# Mutations in an antibody Fv against phosphoribosylpyrophosphate synthetase

The starting design was an antibody Fv set against phosphoribosylpyrophosphate synthetase from Marinilabiliaceae, or possibly one domain of it.

Target sequence: MDTLSEAINTLIKEGFDENFRATEECVEALSSKKKYAPDALTIVKSYRFEGPTDPADEMVCFAIKANDGIKGTLVMSFNSEHSQAIETIQKIPGRI

Starting design: VH: QVQLKESGPGLVAPSQSLSITCTVSGFSLTSYSVNWIRQPPGKGLEWLGMIGKGGGALYNSALKSRLSITKDNSKSQVFLKMNSLQTDDTARYYCARRKGLENGQSALAYWGQGTLVTVSA VL: DIQMTQTTSSLSASLGDRVTISCRASHDVYNLLNWYQQKPDGTLKLLIYYADELASGVPSRFSGSGSGTDYSLTISNLEQEDVATYFCQQDLGLPLTFGGGTKLEIK

Predicted structure:
Amino acid sequence: MDTLSEAINTLIKEGFDENFRATEECVEALSSKKKYAPDALTIVKSYRFEGPTDPADEMVCFAIKANDGIKGTLVMSFNSEHSQAIETIQKIPGRI
Amino acid sequence: QVQLKESGPGLVAPSQSLSITCTVSGFSLTSYSVNWIRQPPGKGLEWLGMIGKGGGALYNSALKSRLSITKDNSKSQVFLKMNSLQTDDTARYYCARRKGLENGQSALAYWGQGTLVTVSA
Amino acid sequence: DIQMTQTTSSLSASLGDRVTISCRASHDVYNLLNWYQQKPDGTLKLLIYYADELASGVPSRFSGSGSGTDYSLTISNLEQEDVATYFCQQDLGLPLTFGGGTKLEIK
């Protein structure tokens, strides 16, 4: 089990069990299929990981709370061919 | 004990190529990435790129056409090559390693001392 | 690229002072913000990671704070060994980018 998997498992135990994906238009919860505007979400924790082999596999894991109480994670890599929609992620507010 | 040490040519003429070696000890290059950073005299720090555990490299796009980062795991050495040197490539060049990813919150905790490279006609 | 700005390039203070060095990011970096100390001989040392976590072996008189785009490094009870240049660095995206540095001097 790699370090990212351990972090995700810990976050799931803390109630962050949804998986989020950023598209060009919105952030989608993969389990519920619900779509969120970025400003309906808050990034409450961030984790930086080296990739398992190549630098493009370096990742950030975000712990996210939605305004409807749903909590989950969003994993972003630096591989441009597999990247989340970075511009959408950058619209999500961090915690104050 | 984790250590990194840069070794470079000191003085290089314009249009030539720069080669710098980062020799590491206390860890395996198969277990950690290595980053390259430079600092022109009197100026700030610029990230150049990195080489991953598997040997792939990623470069700062501003310099990508002139950079090559490679390594030899068995010799514990990382190599920076930069082509087509100009006087504004004069800088102190550092190699650095992250603290470790066990906690998912890591930064460049281990630095070499840096090696000064002067590009002068 | 995420731009990091340290508007104060040089700061002069007395021994025992409390000093604060500011850093601003062009985008929210979600506390993925590190601080480094560069001694006059050019050696670099990690001080703070994740905005406010103290690195191993760093004296507790150093502290970090901030969120969003605005971050600070505070040195309490300034000592002579703290004469250095201090850099912030964002760790959210590539390229990794640094602030321009704040040089701290003892008057």
């Amino acid at each position: 089990m790699d370090t990212l998997s351990e972090a995700i498992n810990t976050l799931i135990k803390e109630g962050f069990d949804e998986n989020f994906r950023a598209t060009e238009e919105c952030v989608e919860a993969l389990s519920s299929k619900k779509k969120y505007a970025p400003d309906a979400l808050t990034i409450v924790k961030s984790y930086r990981f080296e990739g398992p082999t190549d630098p493009a596999d370096e990742m950030v894991c975000f712990a996210i709370k939605a305004n409807d109480g749903i909590k989950g994670t969003l994993v972003m890599s630096f591989n441009s061919e597999h990247s989340q929609a970075i511009e959408t992620i950058q619209k999500i507010p961090g915690r104050i | 004990q984790v250590q990194l040490k840069e070794s470079g040519p000191g003085l290089v003429a314009p249009s030539q190529s720069l080669s710098i070696t980062c020799t590491v000890s206390g860890f395996s290059l198969t277990s950690y990435s290595v980053n390259w950073i430079r600092q022109p005299p009197g100026k700030g720090l610029e990230w150049l790129g990195m080489i991953g555990k598997g040997g792939g490299a990623l470069y700062n796009s501003a310099l990508k056409s002139r950079l090559s980062i490679t390594k030899d795991n068995s010799k514990s050495q990382v190599f920076l090559k930069m082509n087509s040197l100009q006087t504004d490539d004069t800088a102190r060049y550092y190699c650095a390693r992250r603290k470790g990813l066990e906690n998912g919150q890591s930064a460049l905790a281990y630095w070499g001392q840096g090696t000064l490279v002067t590009v002068s006609a | 690229d995420i731009q990091m700005t340290q508007t104060t390039s040089s700061l002069s203070a007395s021994l025992g002072d409390r000093v604060t060095i500011s850093c601003r990011a062009s985008h929210d970096v979600y506390n993925l913000l590190n601080w480094y100390q560069q001694k006059p001989d050019g050696t670099l040392k990690l001080l703070i990671y994740y905005a406010d976590e103290l690195a191993s072996g760093v004296p507790s008189r150093f502290s970090g704070s901030g969120s969003g785009t605005d971050y600070s490094l505070t040195i309490s009870n300034l000592e002579q060994e703290d004469v250095a240049t201090y850099f912030c660095q964002q760790d959210l995206g590539l390229p990794l980018t640094f602030g321009g540095g704040t040089k701290l001097e003892i008057k």

Binder residues are marked HC (heavy chain) or LC (light chain) and numbered sequentially along each chain. The HC loops gathered around the target loop from Glu50 to Glu58. The LC covered the neighboring strands, laying hydrophobic side chains on target Ile43, Val60 and Phe62 and making polar contacts with target Ser46 and Arg48. All structures and effects on binding here are a prediction model's estimates, presumably reasonable but never measured.

Round 1. HC M50H replaced a CDR-H2 methionine that rested on target Pro55 and Glu58. In this variant, predicted recognition of the target was about equal to that of the starting design, which remained the current lead. The histidine still met Pro55 and hydrogen-bonded to Glu58. Elsewhere, new polar contacts to target Glu50 may have been offset by lost LC packing on target Val60 and Phe78.

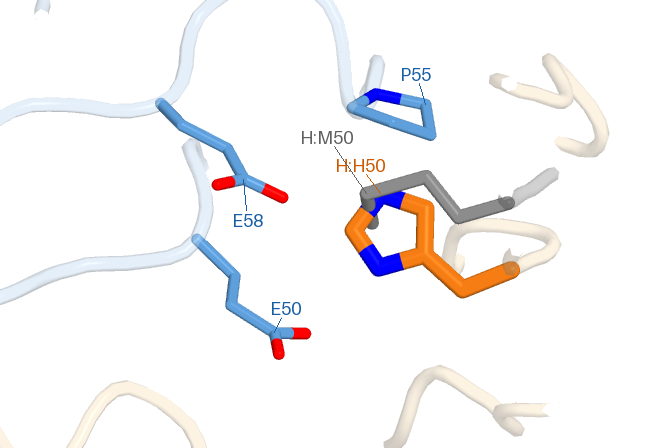
HC M50H near target Glu50, Pro55 and Glu58, with the old side chain in gray, the new one in orange and target residues in blue. Each close-up shows one of several predicted models, with close polar atoms joined by dashes; a bond that most other predictions lack is treated as absent in the text.

Round 2. LC Y50F removed the hydroxyl from a CDR-L2 tyrosine that lay against target Ser46 and hydrogen-bonded to its backbone. Modelled binding afterward was far worse than that of the current lead. The Fv could not be placed reliably, so there were no new contacts to read. Since the two side chains differ only by the hydroxyl, that group probably served as an anchor.

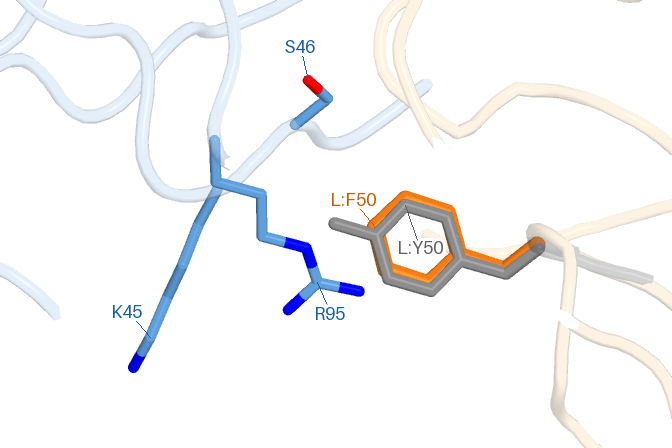
LC Y50F with target Lys45, Ser46 and Arg95.

Round 3. LC D91S and LC L92P changed neighbors in CDR-L3, an aspartate salt-bridged to target Arg48 and a leucine lying on target Val60 and Phe62. For this variant, the predicted affinity declined sharply, and no dependable arrangement of the complex emerged. Serine cannot form a salt bridge, and proline both shortens the hydrophobic reach and constrains the loop, so either could have been responsible.

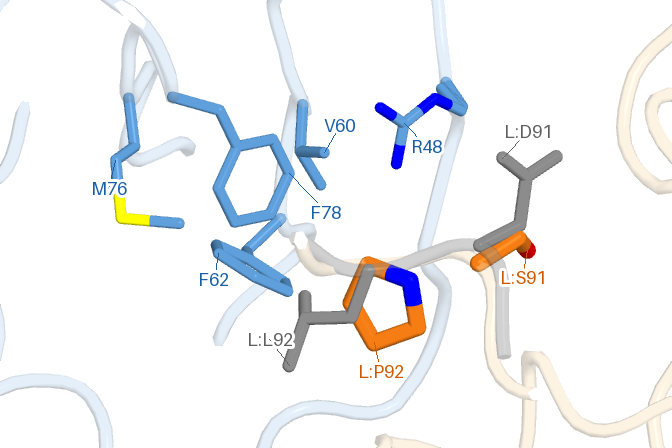
LC D91S and L92P with target Arg48, Val60, Phe62, Met76 and Phe78.

Round 4. LC D28K reversed the charge of a CDR-L1 residue that only grazed target Pro93 and Gly94. With it, the binder was predicted to rank above the current lead, and the mutation was carried forward. The lysine formed hydrogen bonds with target Gln90, involving the backbone of each, and LC Leu92 gained contact with target Met76. No salt bridge appeared, so better seating of the loop against the target helix is a likelier reason than direct charge pairing.

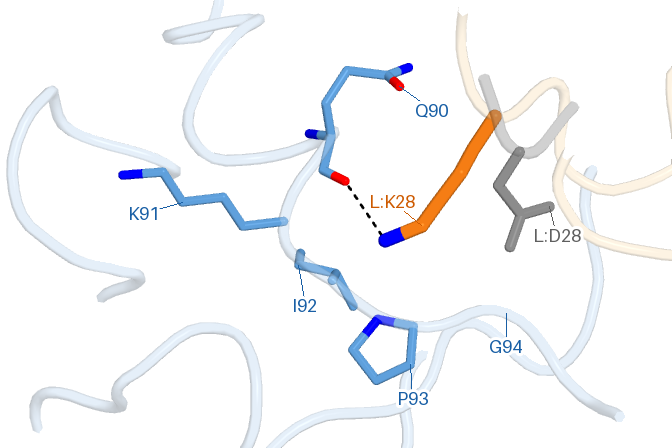
LC D28K beside the target stretch from Gln90 to Gly94.

Round 5. LC Y30F was combined with LC G93I. The CDR-L1 tyrosine sat among target Ile43, Phe62 and Gly94 and hydrogen-bonded to the backbones of target Ile89 and Ile92, while the CDR-L3 glycine skimmed target Arg48 and Phe78. The computed outcome was a loss of binding. The phenylalanine stayed on Ile43 and Phe62 but lost both of those hydrogen bonds, and the new isoleucine reached Phe78. The missing hydroxyl is a plausible cause, though giving up a flexible glycine may also have cost something.

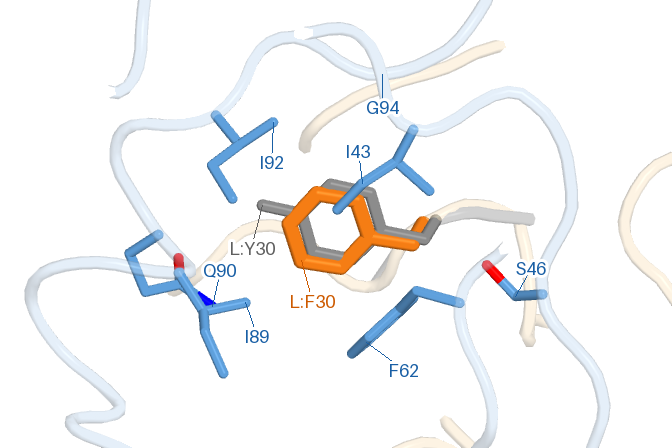
LC Y30F among target residues including Ile43, Phe62, Ile89 and Ile92.

Round 6. HC I51V and HC G52H altered CDR-H2 residues in marginal contact with target Pro55 and, for the glycine, target Thr53. In this variant, modelled recognition roughly equalled that of the current lead, and neither mutation was kept. The valine made no lasting contact, while the histidine pressed against target Glu50, Thr53 and Pro55 and bonded to the backbone of target Gly51. HC Met50 lost its packing and HC Gly54 its backbone bond to Thr53, suggesting an even trade.

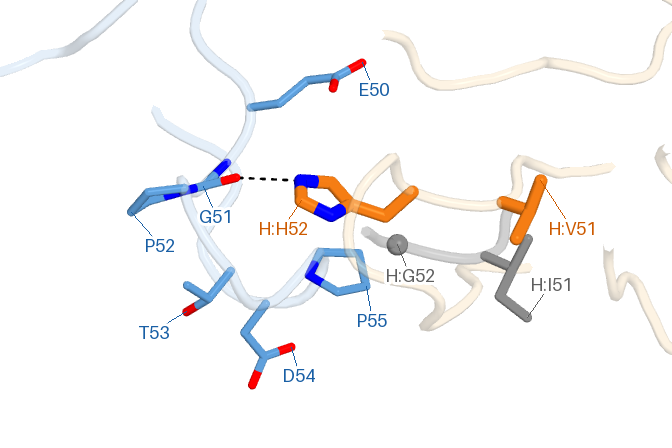
HC I51V and G52H along the target loop from Glu50 to Pro55.

Round 7. LC L92V shortened the leucine covering target Val60, Phe62 and Met76. Predicted binding after this mutation was worse than that of the current lead. The valine only brushed those residues, so hydrophobic character apparently was not enough without the length to reach the patch.

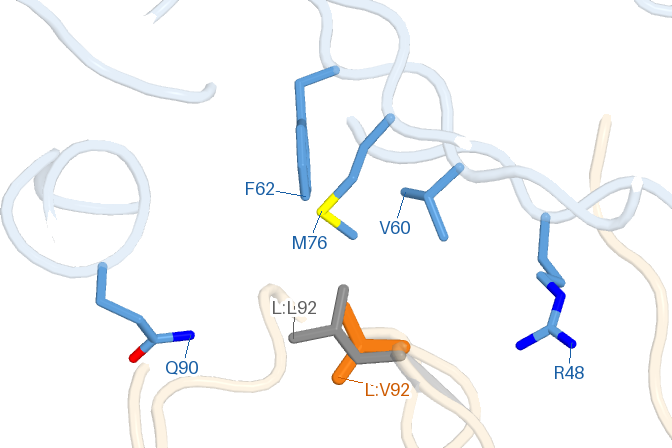
LC L92V with target Arg48, Val60, Phe62, Met76 and Gln90.

Round 8. HC S33H enlarged a CDR-H1 serine that by then only lightly touched target Glu50 and Glu58, and HC L58A trimmed a CDR-H2 leucine resting on target Pro55. For this variant, the computed affinity improved, and both mutations entered the current lead. The histidine lay against both glutamates and hydrogen-bonded with Glu50, while the alanine still reached Pro55. A larger polar ring plausibly suited this acidic site, although the round did not separate the two mutations.

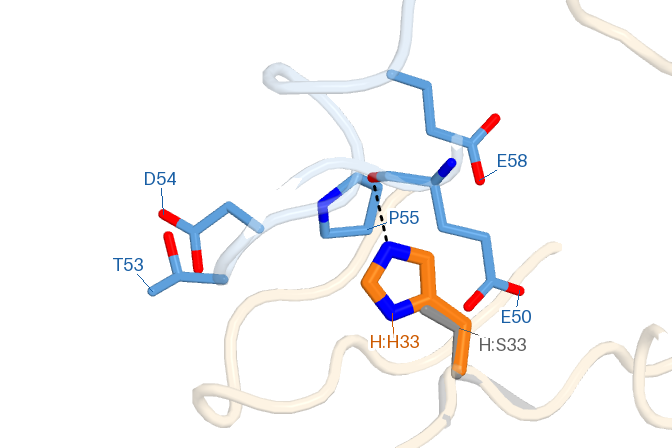
HC S33H with target Glu50, Thr53, Asp54, Pro55 and Glu58.

Round 9. HC Y32H replaced a CDR-H1 tyrosine at the fringe of target Glu50, and HC G55K replaced a CDR-H2 glycine with no stable target contact. With these, the binder was expected to rank above the current lead, and both were carried forward. HC His32 hardly met Glu50, and HC Lys55 only grazed target Asp54, so their own contacts explain little. The benefit may have come from extra positive charge near an acidic loop, or from a new hydrogen bond between HC His33 and target Glu58.

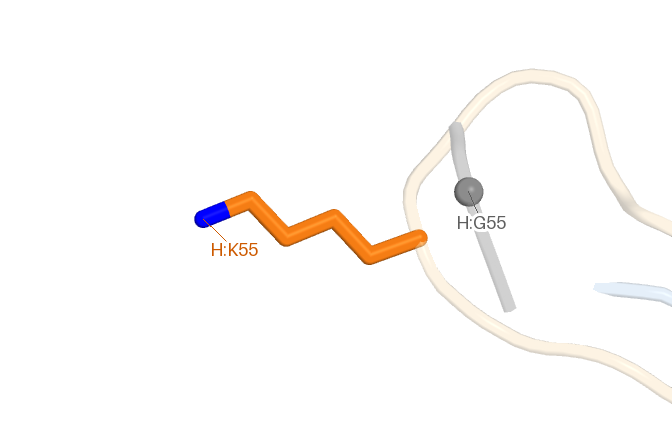
HC G55K, with no target residue near enough to be drawn.

Round 10. HC G52T was paired with LC Y50W. The glycine skimmed target Thr53 and Pro55, and the tyrosine lay on target Lys45 and Ser46, bonding to the latter's backbone. The predicted outcome was a large loss of binding. The threonine settled on Thr53 and Pro55 and bonded to the Thr53 backbone, while the tryptophan exchanged the tyrosine's contacts for packing on target Tyr47. Round 2 makes loss of the tyrosine the main suspect, without clearing the threonine.

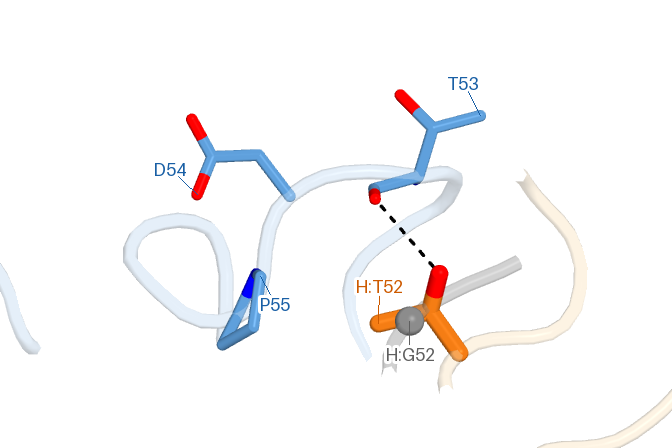
HC G52T with target Thr53, Asp54 and Pro55.

Round 11. LC Y30K put a flexible, charged side chain in place of the ring lodged among target Ile43, Phe62 and Gly94. In this variant, computed recognition was far poorer than in the current lead. The lysine still touched Ile43 and Phe62 and bonded to the backbones of target Ile89, Gln90 and Ile92, but LC His27 and LC Lys28 each lost a contact with Gln90. The site probably needed the flat ring as well as hydrogen bonds, and may have tolerated a charge poorly.

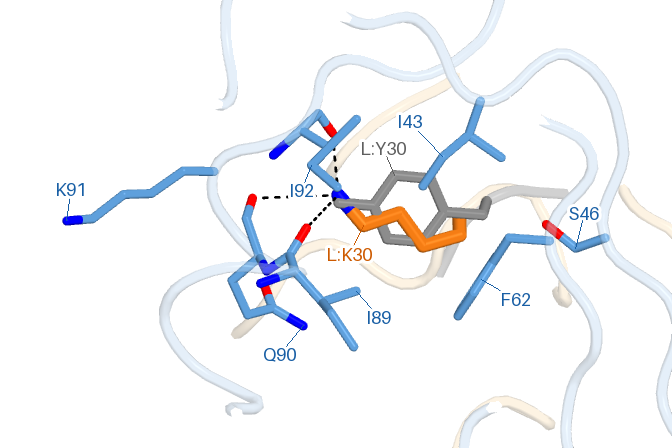
LC Y30K with target Ile43, Ser46, Phe62 and Ile89 through Ile92.

Round 12. HC R98W replaced a CDR-H3 arginine that lay against target Glu50 and the like-charged target Arg48, and LC L94K replaced a CDR-L3 leucine on target Phe78. Modelled binding afterward was much worse than that of the current lead. The tryptophan kept only the Glu50 contact, while the lysine stayed on Phe78, bonded to the backbone of target Pro55 and salt-bridged to target Glu58. These seemingly favorable contacts do not explain the drop, and neither mutation was tested alone.

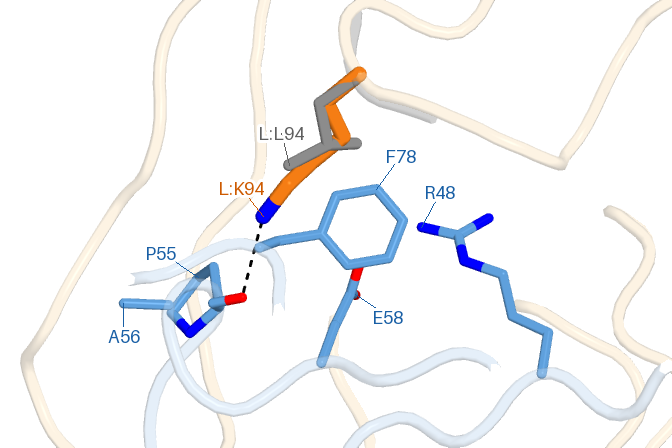
LC L94K with target Arg48, Pro55, Ala56, Glu58 and Phe78.

Round 13. HC K53R came with LC L32H. The CDR-H2 lysine salt-bridged to target Glu50 and bonded to the backbones of target Gly51 and Thr53, and the CDR-L1 leucine covered target Ser46 and Val60. For this variant, the predicted affinity declined steeply. The arginine kept the backbone bonds but lost the salt bridge, and the new histidine bonded to Ser46 but left Val60. HC His33 also lost its hold on target Glu58, and any of these losses could have contributed.

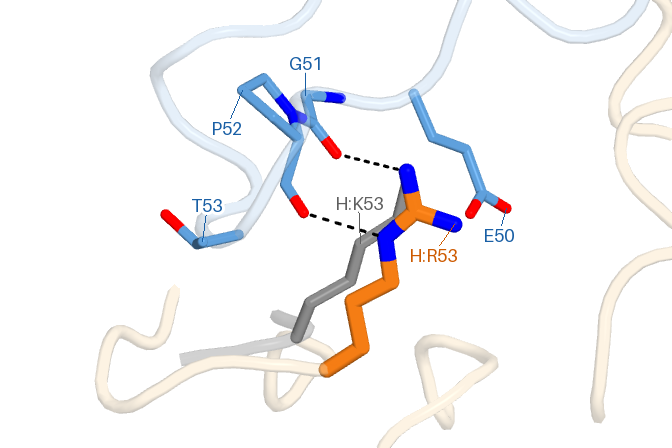
HC K53R beside target Glu50, Gly51, Pro52 and Thr53.

Round 14. HC H33T shrank the histidine spanning target Glu50 and Glu58. With it, the binder was predicted to rank below the current lead. The threonine touched and hydrogen-bonded to Glu50 but no longer reached Glu58. This single mutation supports the inference from round 8 that the position benefits from engaging both glutamates.

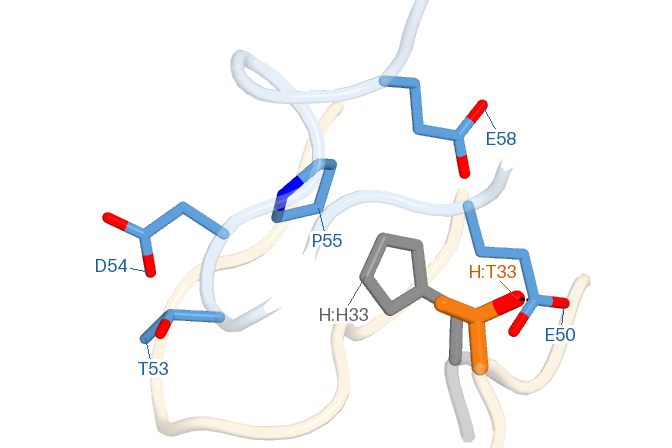
HC H33T with target Glu50, Thr53, Asp54, Pro55 and Glu58.

Round 15. LC L32V shortened the leucine on target Ser46 and Val60, and LC D91Y replaced the aspartate paired with target Arg48. The computed outcome was a large loss of binding. The valine scarcely reached Ser46, while the tyrosine kept the packing and backbone hydrogen bond to Arg48 but not the salt bridge. Together with round 3, this suggests that the charge pair mattered, though a nearby leucine changed both times.

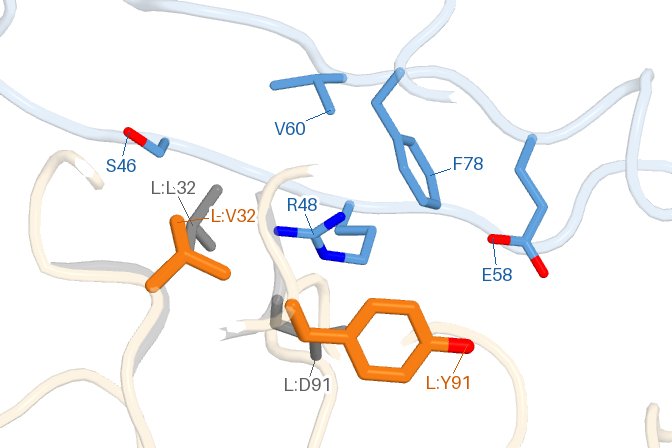
LC L32V and D91Y with target Ser46, Arg48, Glu58, Val60 and Phe78.

The best design overall was the lead from round 9, carrying LC D28K and HC Y32H, S33H, G55K and L58A. It was predicted to bind far better than the starting design, and its interface was modelled with confidence.

Final design: VH: QVQLKESGPGLVAPSQSLSITCTVSGFSLTSHHVNWIRQPPGKGLEWLGMIGKGKGAAYNSALKSRLSITKDNSKSQVFLKMNSLQTDDTARYYCARRKGLENGQSALAYWGQGTLVTVSA VL: DIQMTQTTSSLSASLGDRVTISCRASHKVYNLLNWYQQKPDGTLKLLIYYADELASGVPSRFSGSGSGTDYSLTISNLEQEDVATYFCQQDLGLPLTFGGGTKLEIK

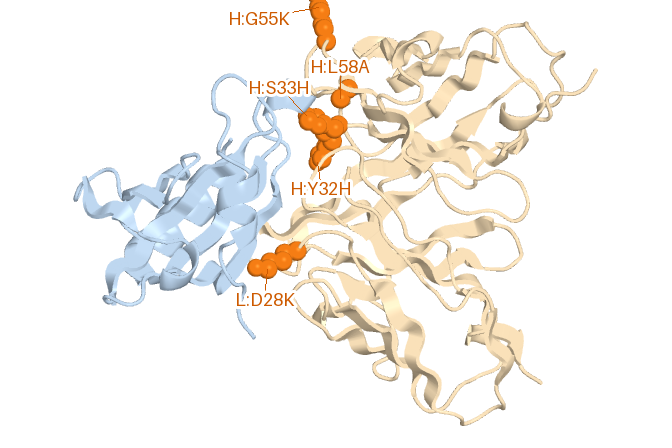
The final complex, with the target in pale blue, the binder in pale orange and side chains that differ from the start as orange spheres.

Against the target's strands, the predictions favor tyrosines at LC 30 and LC 50, each offering a ring for packing and a hydroxyl for the target backbone. They also favor a full-length leucine at LC 92 over target Val60, Phe62 and Met76, and lysine over aspartate at LC 28 beside target Gln90. At the acidic loop, they favor HC His33 bridging target Glu50 and Glu58. Paired mutations give less certain support for keeping LC Asp91 opposite target Arg48, HC Lys53 and HC Arg98 near target Glu50, and leucines at LC 32 and LC 94. The changes to avoid are removing either anchoring tyrosine's ring or hydroxyl, shortening the LC leucines, and probably breaking the salt bridges. New contacts brought no predicted gain when they came at the expense of these anchors.